# Swapping side chains in a minibinder against a Bacillus thuringiensis phage protein

Our target is a phage protein from Bacillus thuringiensis.

Target sequence: MVKQMNLKNLKADTKKLDEMKEEIIGDYKIQVNTHIRDTKIEEALREYLNDRDVAFKSGEPIEDVMAVYMFIILIKHFTSLNVPEGVDEKIETISTLIDLGLFWNVVEVLPDECITKFLGAIDIASKSITKNLEEIATVVDELQNKEIKELVEPVESKEE

Starting binder: NDLIALISAFVSAFDKFLTAVQSVKDILEKDNDDDDDDDTDDDDDVAETLIELVTALFGIMSALLPILERFFRRRRRRR

Co-folded model of the target and the binder:
């Protein structure tokens, strides 16, 4: 059925985008989004990048922590678990879930769409960054070639 | 678990990618603030090498993504 495109009809269609389902993990229950909004994925990626910058300035080794860190950010944005905003507090939440043997069980309740969309968003951002660096490299090469031509001068002005 | 290992490899490549990008940015900001021409050739070689690393890391990530999607498609069929 076709209907007029207006903000009223568009907003009415967004009701199901916030639906959650309940999952049981051991003695706990958690609610998980059944639809993964693209704008929430972009917000999650922005938070990941910002938190990575914070961790980098603190001098912490980040490879293994950042891989697990992606999952806690997705859990924060797409489940009912109240994950704190701070980097150290997120790491503490990860550690608590790991110590209780629950971390991977919580990750498993995330819809596959959540992970594939996040990885897809990383891919799109990475392509854009790579393209921008290649353009910058081209400009730098052009400026260096121009500077070399201006410095090369077949003139020997000497006074005997 | 193969799926988790692949996701971890993707994110690890992304982390190394971002580190290389930051290193390029640092070199370019140094060149803007420093008029010393003696260091220019070494900095340009390092920046070019890092840009090649950035491109290679993106290539790895792009190759992993369809493999990951195939694993997720298999899981969806079992549900």
């Amino acid at each position: 059925m076709v209907k007029q495109m207006n903000l009223k009809n568009l907003k009415a269609d967004t009701k199901k985008l916030d639906e959650m389902k309940e999952e049981i993990i051991g003695d706990y229950k958690i609610q998980v989004n059944t639809h993964i909004r693209d704008t929430k994925i972009e917000e999650a990626l922005r938070e990941y990048l910002n938190d990575r910058d914070v961790a980098f300035k603190s001098g912490e080794p980040i490879e293994d922590v950042m891989a697990v860190y992606m999952f806690i950010i997705l859990i924060k944005h797409f489940t009912s678990l109240n994950v704190p905003e701070g980097v150290d507090e997120k790491i503490e939440t990860i550690s608590t879930l790991i110590d209780l043997g629950l971390f991977w069980n919580v990750v498993e309740v995330l819809p596959d769409e959540c992970i594939t969309k996040f990885l897809g968003a990383i891919d799109i951002a990475s392509k854009s960054i790579t393209k921008n660096l290649e353009e910058i490299a081209t400009v730098v090469d052009e400026l260096q070639n121009k500077e070399i031509k201006e410095l090369v001068e077949p003139v020997e002005s000497k006074e005997e | 678990n193969d799926l988790i290992a692949l996701i971890s490899a993707f994110v690890s490549a992304f982390d190394k990618f971002l580190t290389a990008v930051q290193s390029v940015k640092d070199i370019l900001e140094k060149d803007n603030d420093d008029d010393d021409d003696d260091d220019t050739d070494d900095d340009d070689d390092v920046a070019e090498t890092l840009i090649e690393l950035v491109t290679a890391l993106f290539g790895i990530m792009s190759a992993l993504l369809p493999i990951l999607e195939r694993f997720f498609r298999r899981r969806r069929r079992r549900r």

Every structure and outcome here is a computer prediction, with nothing measured at the bench.

## Aspartate 15 to phenylalanine

We begin on the binder's first helix, where Asp15 forms a salt bridge and a backbone hydrogen bond with the target's Arg52, close to its like-charged Glu63. The swap is predicted to be strongly deleterious, so the starting design remains the current lead. The model cannot place this mutant reliably; a bulky, nonpolar ring probably suits these charged neighbours poorly.

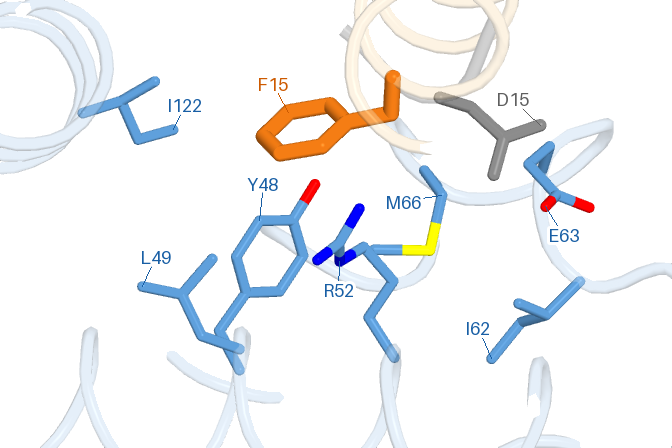
Aspartate 15 to phenylalanine near target Arg52 and Glu63, with the old side chain gray, the new one orange and target residues blue. Dashes in these pictures mark polar contacts in a single prediction; the discussion ignores those that don't recur across predictions.

## Phenylalanine 17 to histidine, aspartate 31 to isoleucine, arginine 75 to tyrosine

Phe17 rests on the target's Ser126 and Ile129, Asp31 has no lasting partner, and Arg75 forms salt bridges with target Glu108 and Asp112. Predicted binding is sharply reduced, with no dependable pose. Lost packing or lost charge pairing could each be responsible.

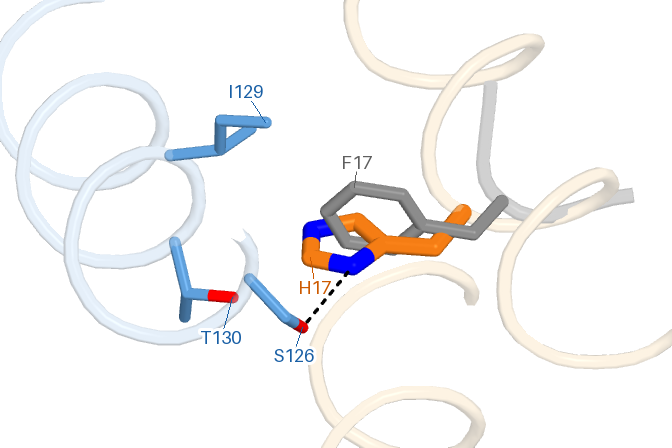
Phenylalanine 17 to histidine beside target Ser126, Ile129 and Thr130.

## Phenylalanine 71 to tyrosine

The binder's Phe71, on its second helix, makes no steady contact with the target. Adding a hydroxyl is predicted to be beneficial, and this mutant becomes the current lead. The tyrosine finds no partner either, so contacts don't explain the gain.

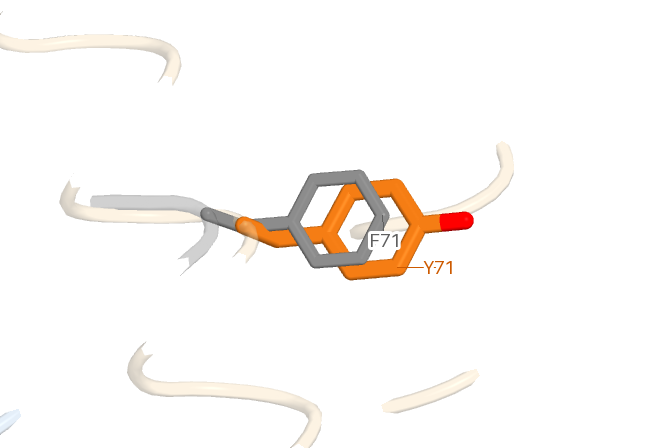
Phenylalanine 71 to tyrosine, with no target residue near enough to draw.

## Leucine 65 to valine

Leu65, on the second helix, lies against the target's Leu119 and Asp123. The predicted effect is strongly negative, and the mutant's placement becomes uncertain. Valine is shorter and less comfortable in a helix, so it may fail to fill this space.

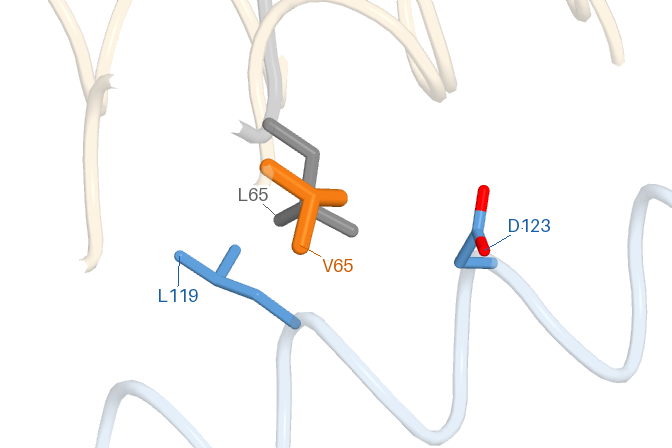
Leucine 65 to valine beside target Leu119 and Asp123.

## Arginine 75 to asparagine

Now we change only Arg75, the partner of the target's Glu108 and Asp112. Predicted binding is reduced. Asparagine holds no contact, presumably lacking both the reach and the positive charge for this acidic patch.

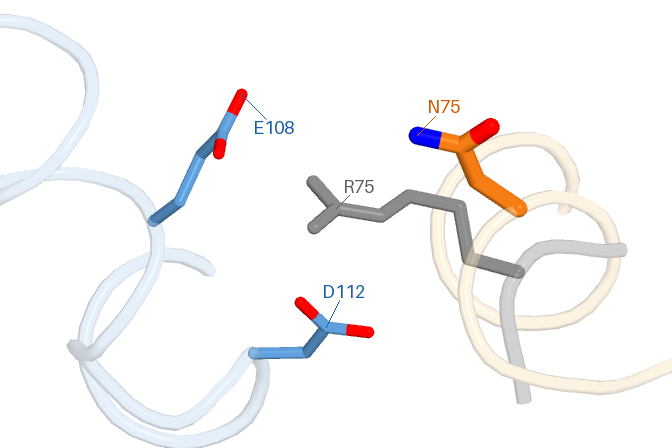
Arginine 75 to asparagine near target Glu108 and Asp112.

## Leucine 65 to glutamate

Back to Leu65 and its packing against target Leu119 and Asp123. Glutamate is predicted to be highly deleterious, leaving no trustworthy pose. It would put negative charge beside an aspartate and a hydrophobic side chain. Together with valine, this suggests the site needs both length and nonpolar character.

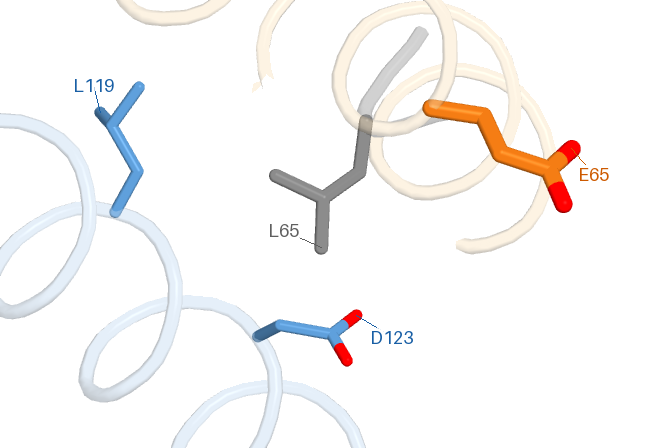
Leucine 65 to glutamate beside target Leu119 and Asp123.

## Aspartate 15 to asparagine, lysine 25 to tyrosine, alanine 47 to glutamine

In the current lead, Asp15 pairs with target Arg52, sits near Glu63 and touches Met66. Lys25 and Ala47 have no steady partners. Predicted binding is greatly reduced. With three swaps and no reliable structure, we can't assign the cause.

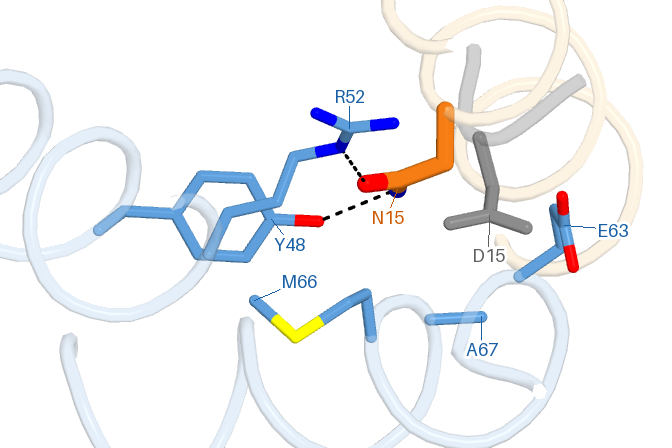
Aspartate 15 to asparagine among target Tyr48, Arg52, Glu63 and Met66.

## Phenylalanine 17 to histidine, leucine 68 to valine, phenylalanine 72 to glutamine

Phe17 covers target Ser126 and Ile129, Leu68 grazes Leu119, and Phe72 lies across Asp112, Ile115 and Thr116. The predicted effect is strongly negative, and no convincing complex emerges. Making two packing rings more polar plausibly costs hydrophobic contact on both helices.

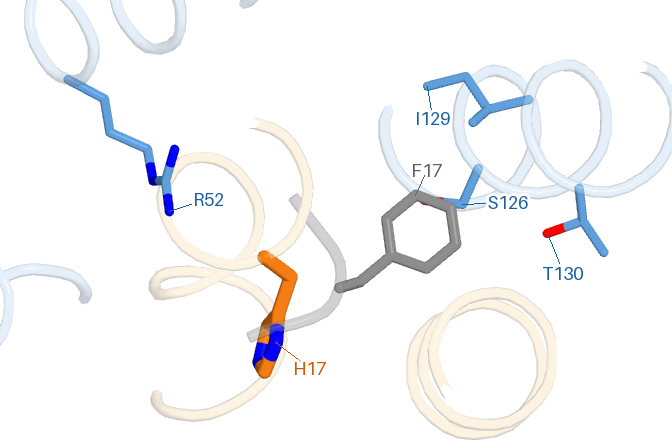
Phenylalanine 17 to histidine, laid onto the earlier design's pose, near target Ser126, Ile129 and Thr130.

## Phenylalanine 14 to methionine, aspartate 44 to isoleucine, phenylalanine 72 to leucine

Phe14 nestles among target Tyr48, Leu49 and Ile122; Asp44 brushes Val140 and Gln144; Phe72 covers Asp112, Ile115 and Thr116. This mutant is predicted to be very deleterious, and its pose is uncertain. All the replacements are hydrophobic, so ring shape may matter, though no swap is isolated.

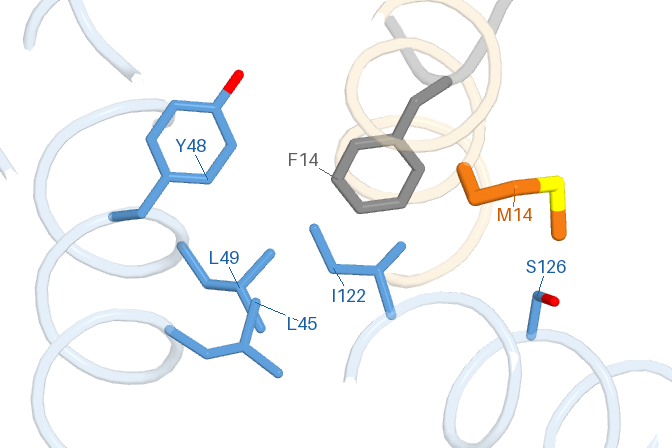
Phenylalanine 14 to methionine among target Tyr48, Leu49 and Ile122.

## Serine 8 to valine, aspartate 15 to valine, phenylalanine 72 to glutamine

Ser8 only skims target Ala67, Asp15 bonds to Arg52, and Phe72 packs around Ile115. Predicted binding is heavily reduced, without a credible pose. Losing a polar partner for the target's arginine could contribute, as could losing the ring.

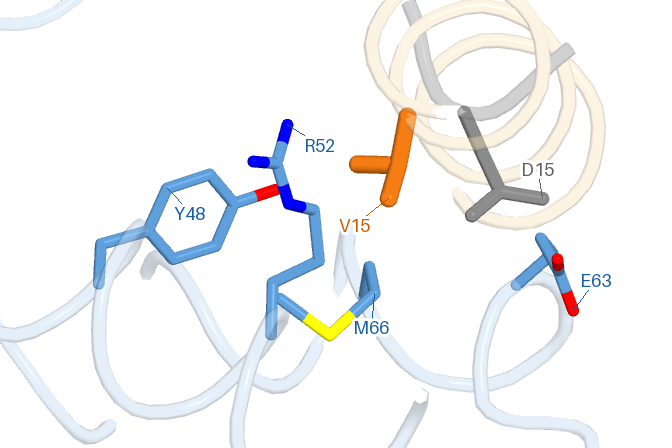
Aspartate 15 to valine near target Tyr48, Arg52, Glu63 and Met66.

## Arginine 78 to serine

Arg78, at the binder's tail, has no steady target partner. The swap is predicted to be neutral, so the current lead stays. Serine makes no contact either, consistent with a position outside the interface.

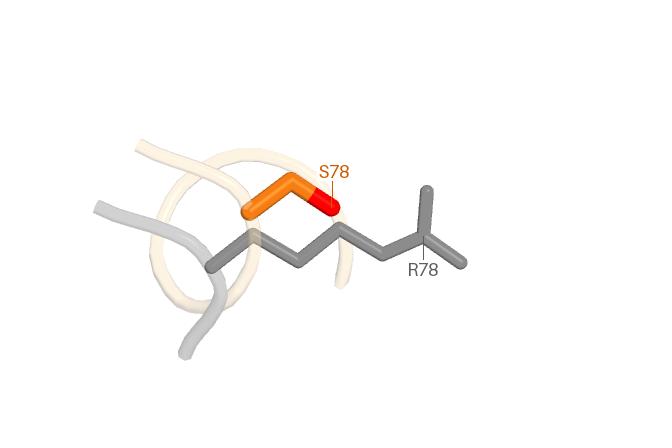
Arginine 78 to serine, with no target residue near enough to draw.

## Arginine 75 to tyrosine

Here tyrosine alone replaces the arginine that bridges target Glu108 and Asp112. The predicted effect is strongly negative. Like asparagine, tyrosine keeps no contact, again pointing to a need for positive charge. This swap may have been enough to sink the earlier triple mutant containing it.

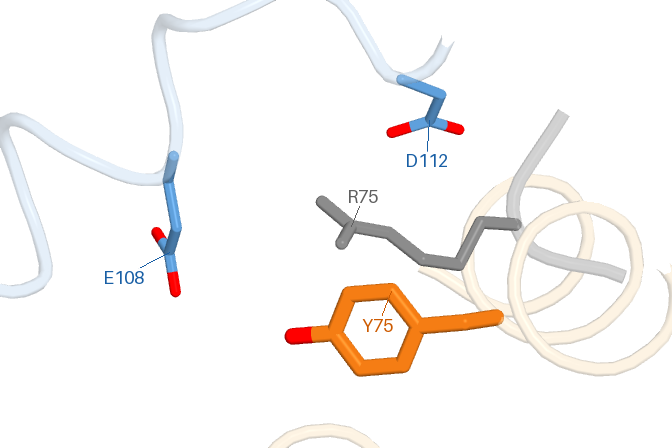
Arginine 75 to tyrosine near target Glu108 and Asp112.

## Phenylalanine 17 to serine, phenylalanine 58 to glutamine, leucine 68 to serine

Phe17 touches target Ser126 and Ile129, Phe58 lies along Asp123, Ser126 and Lys127, and Leu68 just reaches Leu119. Predicted binding is drastically reduced, and the model settles on no firm arrangement. Removing so much hydrophobic surface may weaken both the interface and the binder's fold.

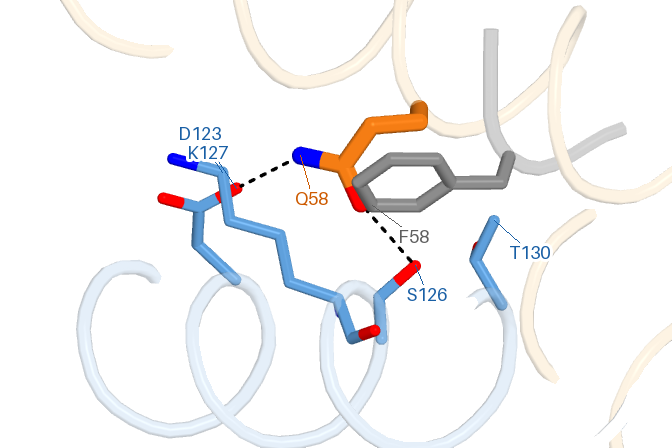
Phenylalanine 58 to glutamine beside target Asp123, Ser126, Lys127 and Thr130.

## Valine 11 to methionine

Val11, on the first helix, touches the target's Met66 and Ala67. Predicted binding is improved, giving us a new current lead. Methionine keeps Ala67 and reaches Tyr48, Met70 and Ile122. Its long, flexible chain apparently fills a hydrophobic pocket, outweighing a lost hydrogen bond between binder Ser62 and target Asp123.

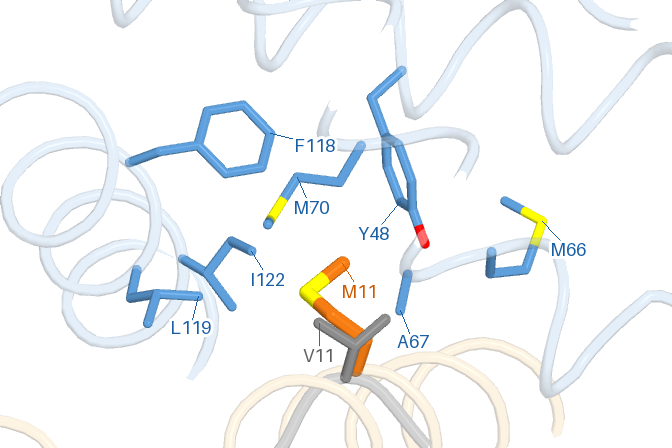
Valine 11 to methionine among target Tyr48, Ala67, Met70 and Ile122.

## Lysine 25 to tyrosine, phenylalanine 58 to tyrosine, arginine 78 to serine

Lys25 and Arg78 lack steady partners, while Phe58 now sits on target Ser126, Lys127 and Thr130. The predicted effect is positive, and all three swaps enter the current lead. Tyr25 leans on target Leu133; Tyr58 keeps the ring's packing and adds a hydrogen bond to Asp123. Ser78 remains out of contact and was neutral alone, so one or both tyrosines probably explain the gain.

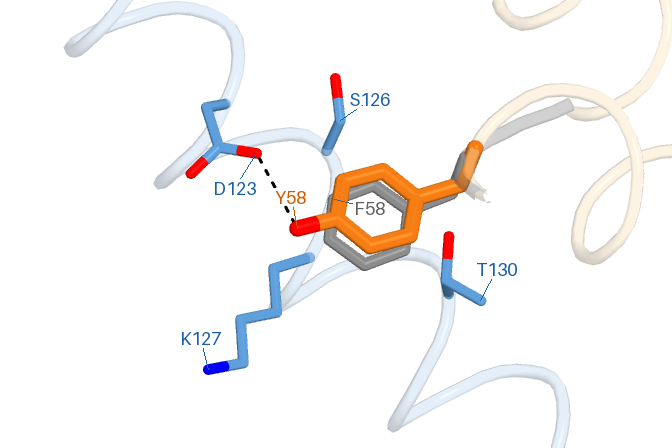
Phenylalanine 58 to tyrosine beside target Asp123, Ser126, Lys127 and Thr130.

## Methionine 61 to tyrosine

Met61, on the second helix, lightly touches target Ile122 and Ser126. The swap is predicted to be strongly deleterious. Yet tyrosine packs against Ser126 and hydrogen bonds to it, so the contacts don't explain the loss. Perhaps the rigid ring crowds its neighbours.

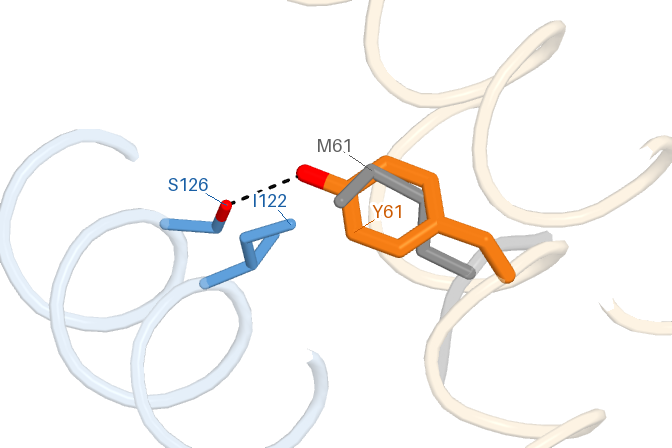
Methionine 61 to tyrosine near target Ile122 and Ser126.

## Serine 8 to leucine, phenylalanine 14 to asparagine, methionine 61 to tyrosine

Ser8 grazes target Ala67, Phe14 sits among Tyr48, Leu49 and Ile122, and Met61 skims Ile122 and Ser126. Predicted binding is greatly reduced, with no reliable pose. Tyr61 was already costly alone, and asparagine seems a poor match for the hydrophobic site at 14.

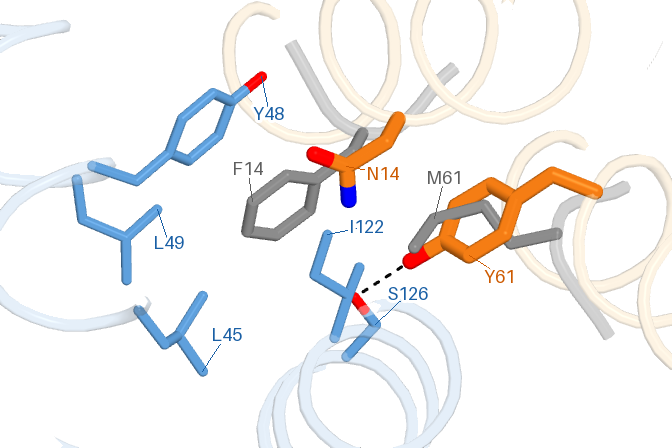
Phenylalanine 14 to asparagine and methionine 61 to tyrosine near target Tyr48, Leu49, Ile122 and Ser126.

## Serine 12 to lysine

Ser12, on the first helix, makes only glancing contact with target Met66. The predicted effect is strongly negative, and the pose becomes uncertain. That light contact hardly explains it, though lysine may simply need too much room.

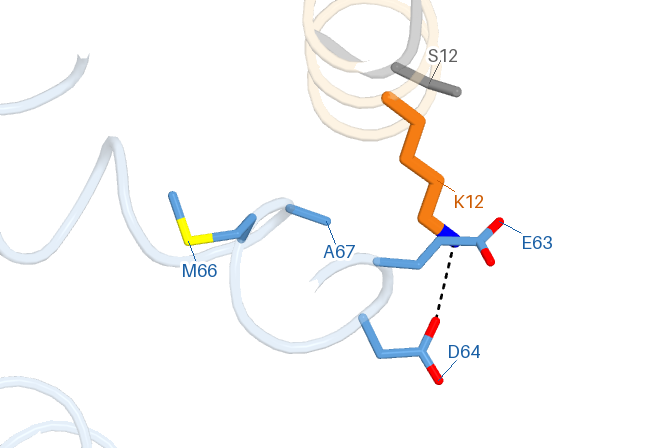
Serine 12 to lysine near target Glu63, Asp64, Met66 and Ala67.

## Serine 8 to leucine, aspartate 15 to asparagine, aspartate 31 to isoleucine

Ser8 brushes target Ala67, Asp15 pairs with Arg52 next to Glu63, and Asp31 has no steady partner. The combination is predicted to be beneficial and becomes the current lead.

Leu8 packs against target Ala67 and Val68, while Ile31 stays out of contact. Asn15 gives up the salt bridge but hydrogen bonds to target Tyr48 and Arg52 and rests against Glu63, plausibly relieving charge repulsion. Elsewhere, binder Ile7 gains target Ile115, and binder Ile4 loses target Phe71. We can't credit any single swap, and each appeared earlier in a deleterious mutant, so context evidently matters.

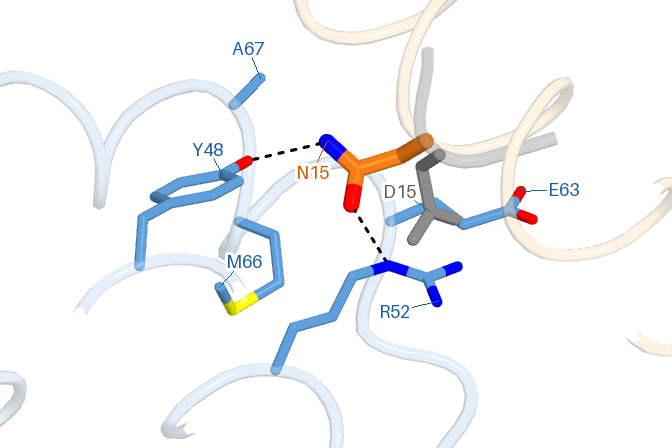
Aspartate 15 to asparagine among target Tyr48, Arg52, Glu63 and Met66.

## What this target wants from a binder

That mutant is our best overall, with a confidently modelled interface and predicted binding far above the start. It carries Leu8, Met11, Asn15, Tyr25, Ile31, Tyr58, Tyr71 and Ser78.

Final binder: NDLIALILAFMSAFNKFLTAVQSVYDILEKINDDDDDDDTDDDDDVAETLIELVTALYGIMSALLPILERYFRRRRRSR

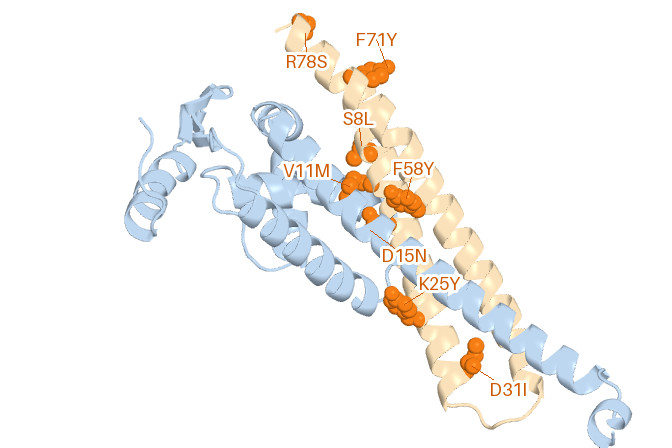
The final complex, with the target pale blue, the binder pale orange and side chains that differ from the start as orange spheres.

The predictions favor a hydrophobic face on the binder's first helix: a long, flexible side chain at 11, phenylalanines at 14 and 17, and perhaps leucine at 8 and tyrosine at 25. These cover the target's nonpolar surface around Tyr48, Ala67, Ile122, Ile129 and Leu133. Position 15 seems to need a small hydrogen-bonding partner for target Arg52, and it need not be charged.

On the second helix, they favor a ring at 58, possibly with a hydroxyl for target Asp123, leucine at 65, phenylalanine at 72, and arginine at 75 facing target Glu108 and Asp112. Tyrosine at 71 helps for reasons unclear. The evidence for keeping rings at 14, 17, 58 and 72 comes only from combined swaps.

The predictions argue against shortening or charging position 65, removing the charge at 75, and placing phenylalanine at 15, lysine at 12 or tyrosine at 61, where even an added hydrogen bond accompanies a large predicted loss.